# Reading a nanobody interface, one mutant at a time

A phenylalanine sits on a loop of our target, a DUF4375 domain-containing protein from Micromonosporaceae, just before an aspartate and a leucine in a helix. Our binder, a nanobody, docks across them. The structures are computed, and every effect on binding is a call drawn from those models, with nothing measured.

Target: MYEPDKSRTLEEIEDDYWGEPPTDATRLISTAYALHKQPIGALGVEGLRLLISQQIGLEALVPVALDQIERDPLAEGDFYPGDLLDALMRRVPESHWQAHEDQRARVRTVAESLDPEETFDLLYARATEFLSR

Starting binder: DVQLQESGGGSVQAGGSLTLSCTASGLIYEIDQMGWYRQAPGKERELIATIVLEIYPYYKDSVQGRFIITRDNTGDNTKSTVTLQMNRLKPEDTAVYYCNTQERYTFRKTWGQGTRVTVSS

Numbering runs sequentially along each chain, not by an antibody scheme. Every change is in the binder, and each mutant is built on and compared with the incumbent, the best design so far.

## 1. Position 56

Would skipping Tyr56→Thr mean missing a better binder? Yes: predicted binding improves, and this mutant becomes the incumbent.

In CDR2, the tyrosine hydrogen-bonds to target Arg49 and packs against Phe79 and Tyr80. Threonine trades these for packing on target Arg90, while binder Tyr105 gains contacts with target Glu76 and Pro81. The smaller side chain may let the loops settle more comfortably.

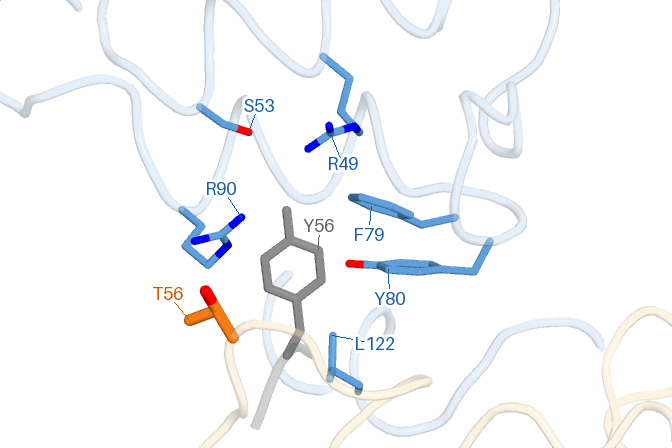
Tyr56→Thr near target Arg49, Phe79, Tyr80 and Arg90, with the old side chain gray, the new one orange and the target's residues blue. In every panel, a dashed line is a polar contact in that particular model; the description keeps to bonds found in a majority of the models.

## 2. Position 109

Does Lys109→Tyr make the binder bind better? No, predicted binding is far worse.

This CDR3 lysine forms a salt bridge with target Asp121. With tyrosine, the model finds no reliable docking. A bulky, neutral ring presumably cannot replace that charge pairing.

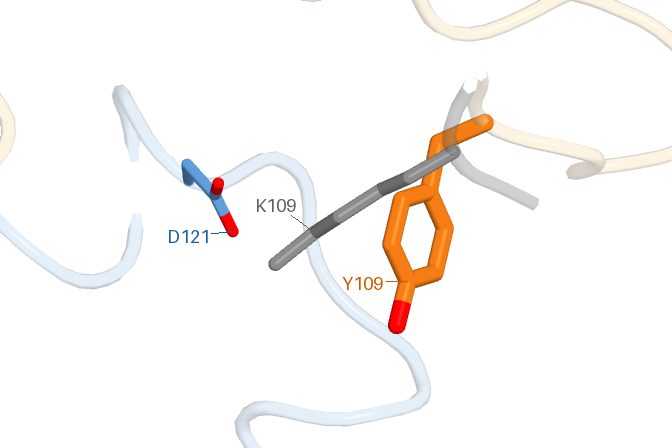
Lys109→Tyr beside target Asp121, laid onto the incumbent's pose.

## 3. Positions 51, 53, 57 and 58

What happens with Ile51→Tyr + Leu53→Thr + Pro57→Ile + Tyr58→Asp? Binding likely goes down.

All four lie in CDR2, and position 51 makes no steady contact either way. Position 53 loosens on target Phe79, and 57 loses its backbone hydrogen bond to target Arg126. Asp58 gains a salt bridge to Arg126 but gives up the ring's packing on Leu122 and Ala125. Lost packing may outweigh the new charge pair, though no single change can be blamed.

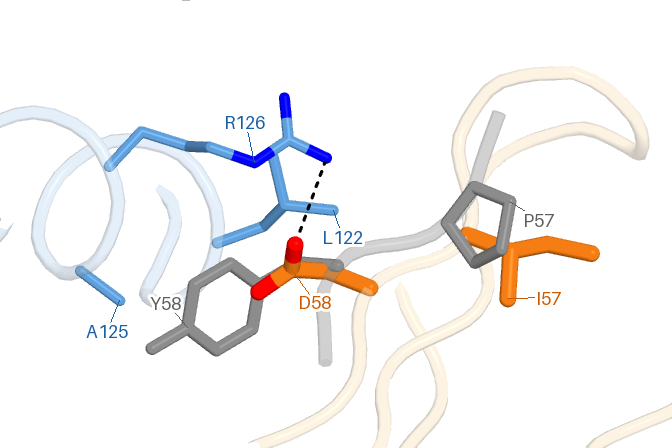
Tyr58→Asp and Pro57→Ile near target Leu122, Ala125 and Arg126.

## 4. Position 54

Were the binder to carry Glu54→Gly, how would it fare? Likely on par, so the incumbent stays.

This CDR2 glutamate has no steady contact, and glycine only grazes target Phe79. Nearby, the backbone hydrogen bond to target Arg126 moves from binder Pro57 to Thr56, and some packing on Phe79 and Leu122 is lost, at no evident cost.

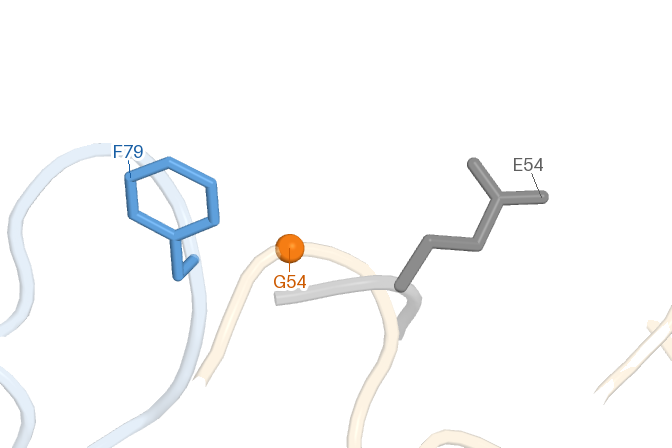
Glu54→Gly near target Phe79.

## 5. Positions 33, 58, 104 and 109

What word describes Gln33→Lys + Tyr58→His + Arg104→Tyr + Lys109→Arg? Decline, and a large one by prediction.

In the incumbent, CDR1's Gln33 hydrogen-bonds to the backbone of target Asp121 and Leu122, and Tyr58 lies against the helix. CDR3's Arg104 and Lys109 pair with target Glu76 and Asp121. The mutant has no dependable pose, and with so much disturbed, we cannot tell whether arginine alone would serve at 109.

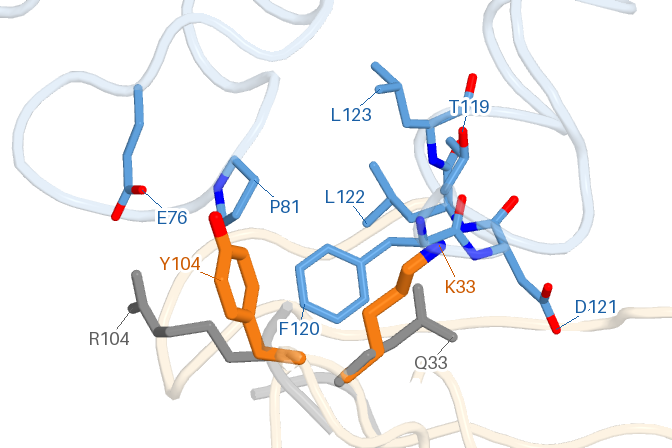
Arg104→Tyr and Gln33→Lys near target Glu76, Pro81, Phe120 and Asp121, laid onto the incumbent's pose.

## 6. Positions 33 and 106

Would skipping Gln33→Tyr + Thr106→Lys mean missing a better binder? No, predicted binding falls sharply, and the docking becomes uncertain.

CDR3's Thr106 only brushes target Glu117, whereas Gln33 packs on Phe120 and Asp121 and bonds to the target backbone. Losing that well-placed amide is the likelier cause, but this pair cannot isolate it.

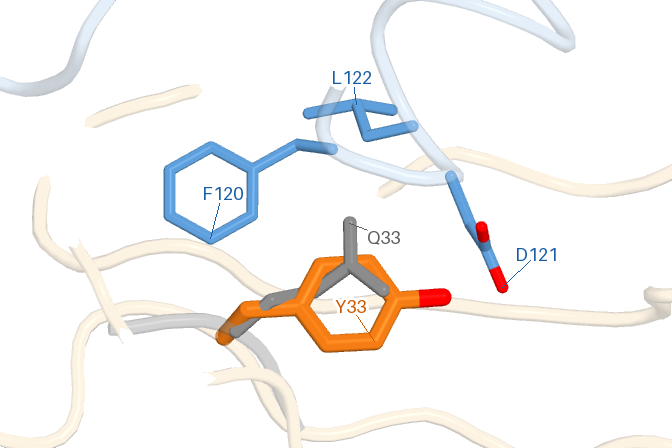
Gln33→Tyr near target Phe120, Asp121 and Leu122.

## 7. Position 58

Does Tyr58→Phe strengthen binding? No, it is predicted to stay about the same, and tyrosine remains.

Phenylalanine covers the same target residues, Leu122, Ala125 and Arg126, though binder Tyr105 stops packing on target Glu76. The hydroxyl at 58 appears dispensable.

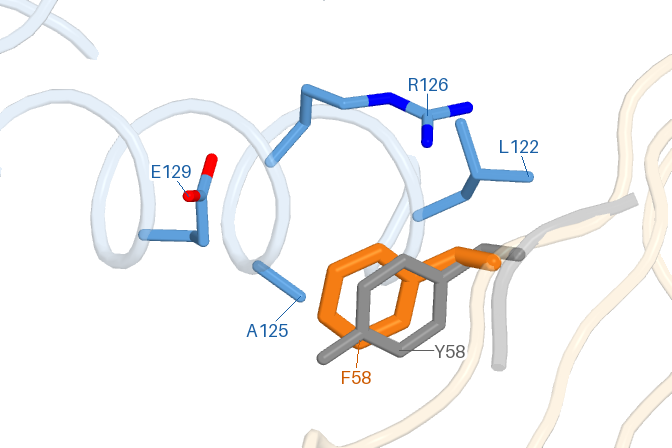
Tyr58→Phe near target Leu122, Ala125, Arg126 and Glu129.

## 8. Positions 58 and 102

What happens with Tyr58→Ser + Gln102→Arg? Binding likely drops a long way, with no convincing pose.

Serine removes the ring from the helix. In CDR3, Gln102 packs on target Phe120 and hydrogen-bonds to the backbone of Thr119 and Asp121, a fit that a longer, charged arginine may not reproduce. Either change could be responsible.

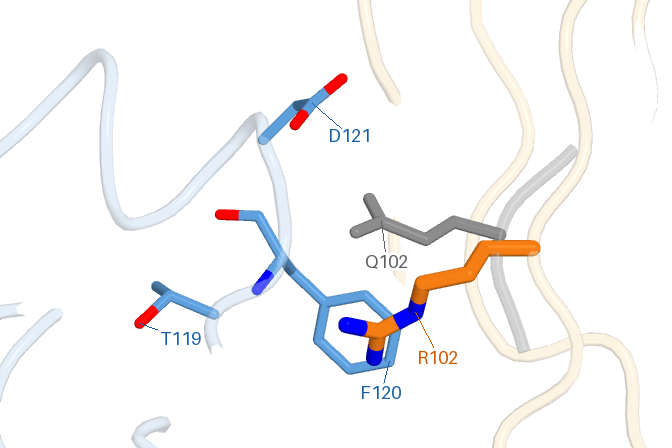
Gln102→Arg near target Thr119, Phe120 and Asp121, laid onto the incumbent's pose.

## 9. Positions 30, 53, 58 and 103

How would Glu30→Lys + Leu53→Pro + Tyr58→Trp + Glu103→Asp fare? Likely better, and all four changes carry forward.

Trp58 shifts away from target Leu122 and Arg126, keeps Ala125 and reaches Glu129, adding packing and a hydrogen bond. Position 30 in CDR1 stays out of steady contact, 103 in CDR3 still just skims target Phe120, and Pro53 loosens on Phe79. Binder Glu54 picks up target Phe79, and binder Phe107 takes over Pro81 from Arg104. Tryptophan's broad ring and NH donor offer a plausible explanation, but the credit belongs to the group.

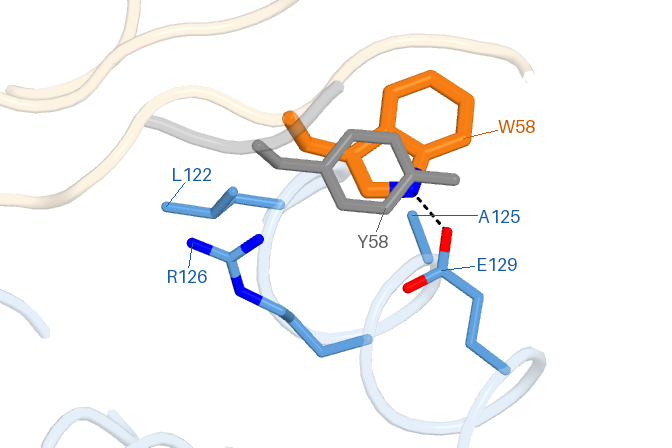
Tyr58→Trp near target Leu122, Ala125, Arg126 and Glu129.

## 10. Position 107

What word describes Phe107→Gln? Decline, predicted to be steep.

This CDR3 ring packs against target Leu74, Pro81, Glu118, Thr119 and Phe120. Glutamine keeps only the last three, and a new hydrogen bond from binder Asn100 to target Asp121 does not rescue it. A flexible, polar side chain probably covers this patch less well than an aromatic face.

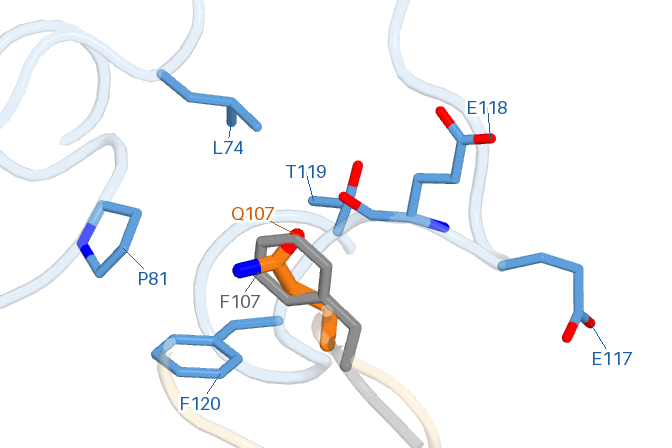
Phe107→Gln near target Leu74, Pro81, Glu118, Thr119 and Phe120.

## 11. Position 58

Would skipping Trp58→Arg mean missing a better binder? No, predicted binding is much worse, and the model cannot place the binder reliably.

Tryptophan packs on target Ala125 and Glu129 and hydrogen-bonds to the latter. Arginine could in principle pair with Glu129, but it gives up the ring and brings positive charge near target Arg126. Either may hurt.

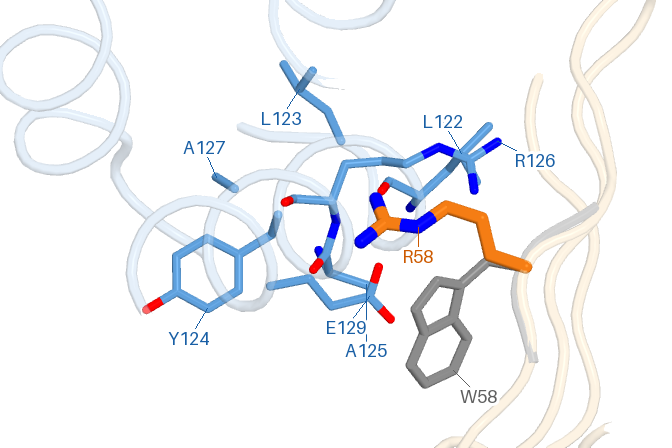
Trp58→Arg near target Ala125, Arg126 and Glu129, laid onto the incumbent's pose.

## 12. Positions 55 and 57

Does Ile55→Asp + Pro57→Thr help? Yes, predicted binding goes up, and both CDR2 changes join the incumbent.

Asp55 abandons isoleucine's packing on target Phe79 and Tyr80, but binder Pro53 now meets both rings and Asp32 meets Tyr80. Thr57 takes over the backbone hydrogen bond to target Arg126 from Thr56. The pair may reshape the loop favorably, although the contacts alone do not explain the gain.

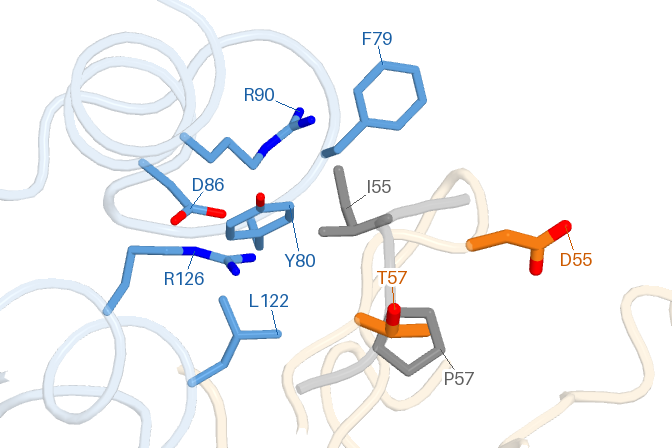
Ile55→Asp and Pro57→Thr near target Phe79, Tyr80 and Arg126.

## 13. Positions 54, 59, 103 and 107

What happens with Glu54→Gly + Tyr59→Gly + Asp103→Glu + Phe107→Tyr? Binding likely stays put, and so does the incumbent.

Position 54 loosens on target Phe79, while 59 in CDR2 and 103 remain marginal. Binder Tyr105 gains contacts with target Glu76 and Pro81. Tyr107 loses target Leu74 and Pro81, just as glutamine does, so keeping an aromatic ring may matter more than those two contacts, unless the other changes compensate.

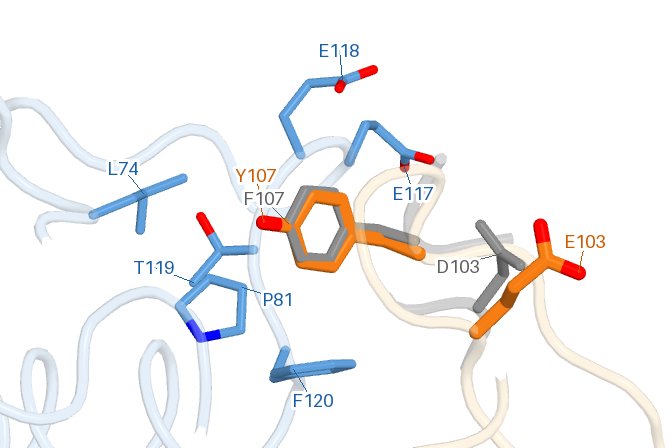
Phe107→Tyr and Asp103→Glu near target Leu74, Pro81, Glu118, Thr119 and Phe120.

## 14. Position 54

How would Glu54→Gly alone fare on this incumbent? Likely on par, so glutamate stays.

Glu54 now packs on target Phe79. Glycine nearly loses that contact, and binder Asp32 leaves target Tyr80. Neither contact seems essential.

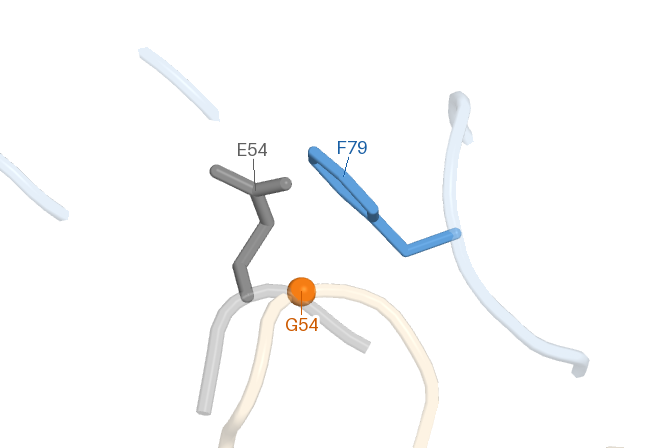
Glu54→Gly beside target Phe79.

## 15. Positions 32, 53, 57 and 107

What word describes Asp32→Ala + Pro53→Glu + Thr57→Asn + Phe107→Tyr? Decline, according to the prediction.

Positions 32, in CDR1, and 53 both lose target Tyr80, which binder Thr56 picks up as it leaves Arg90. Asn57 keeps the backbone bond to target Arg126, and Tyr107 again misses Leu74 and Pro81. Several small packing losses may add up, with no culprit isolated.

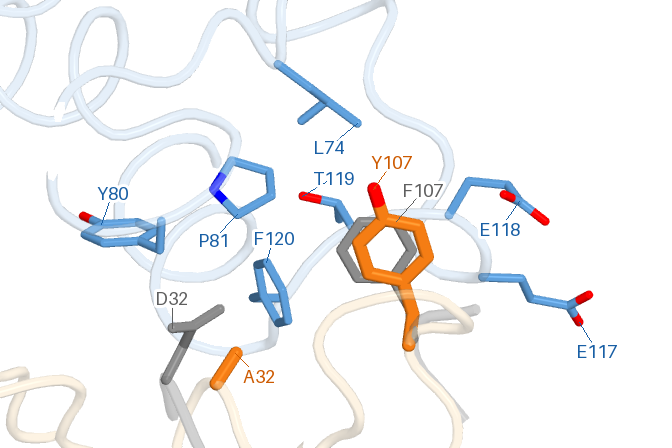
Phe107→Tyr and Asp32→Ala near target Leu74, Tyr80, Pro81 and Phe120.

## What this target wants

The best design is mutant 12, carrying Glu30→Lys + Leu53→Pro + Ile55→Asp + Tyr56→Thr + Pro57→Thr + Tyr58→Trp + Glu103→Asp. It is predicted to bind far better than the start, with a confidently modelled interface.

Final binder: DVQLQESGGGSVQAGGSLTLSCTASGLIYKIDQMGWYRQAPGKERELIATIVPEDTTWYKDSVQGRFIITRDNTGDNTKSTVTLQMNRLKPEDTAVYYCNTQDRYTFRKTWGQGTRVTVSS

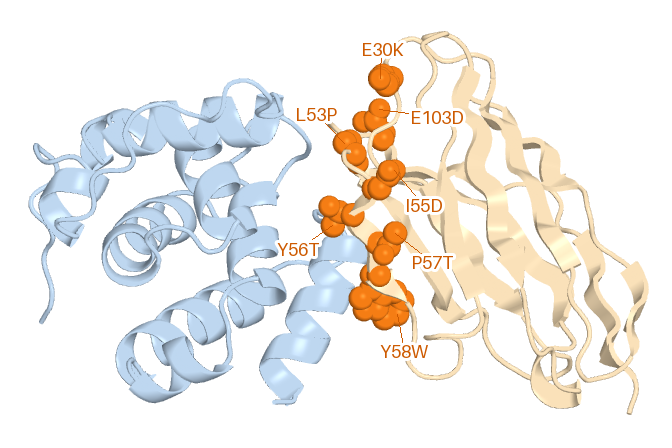
The final complex, with the target pale blue, the binder pale orange and side chains that differ from the start as orange spheres.

The predictions favor two aromatic anchors on the binder: position 107 against the target's Phe120 loop, and position 58 along the helix from Leu122 to Glu129. They also favor Lys109 paired with target Asp121, supported by a hydrogen bond from framework Tyr37. Binder Gln33 and Gln102, which bond to the target backbone, and Arg104, which pairs with target Glu76, look worth keeping, though they are changed only in combinations.

CDR2 appears more adaptable: threonine beats tyrosine at 56, and 54 tolerates glycine. Among single changes, the predictions argue against glutamine at 107, arginine at 58 and tyrosine at 109, each of which removes an aromatic anchor or a salt bridge.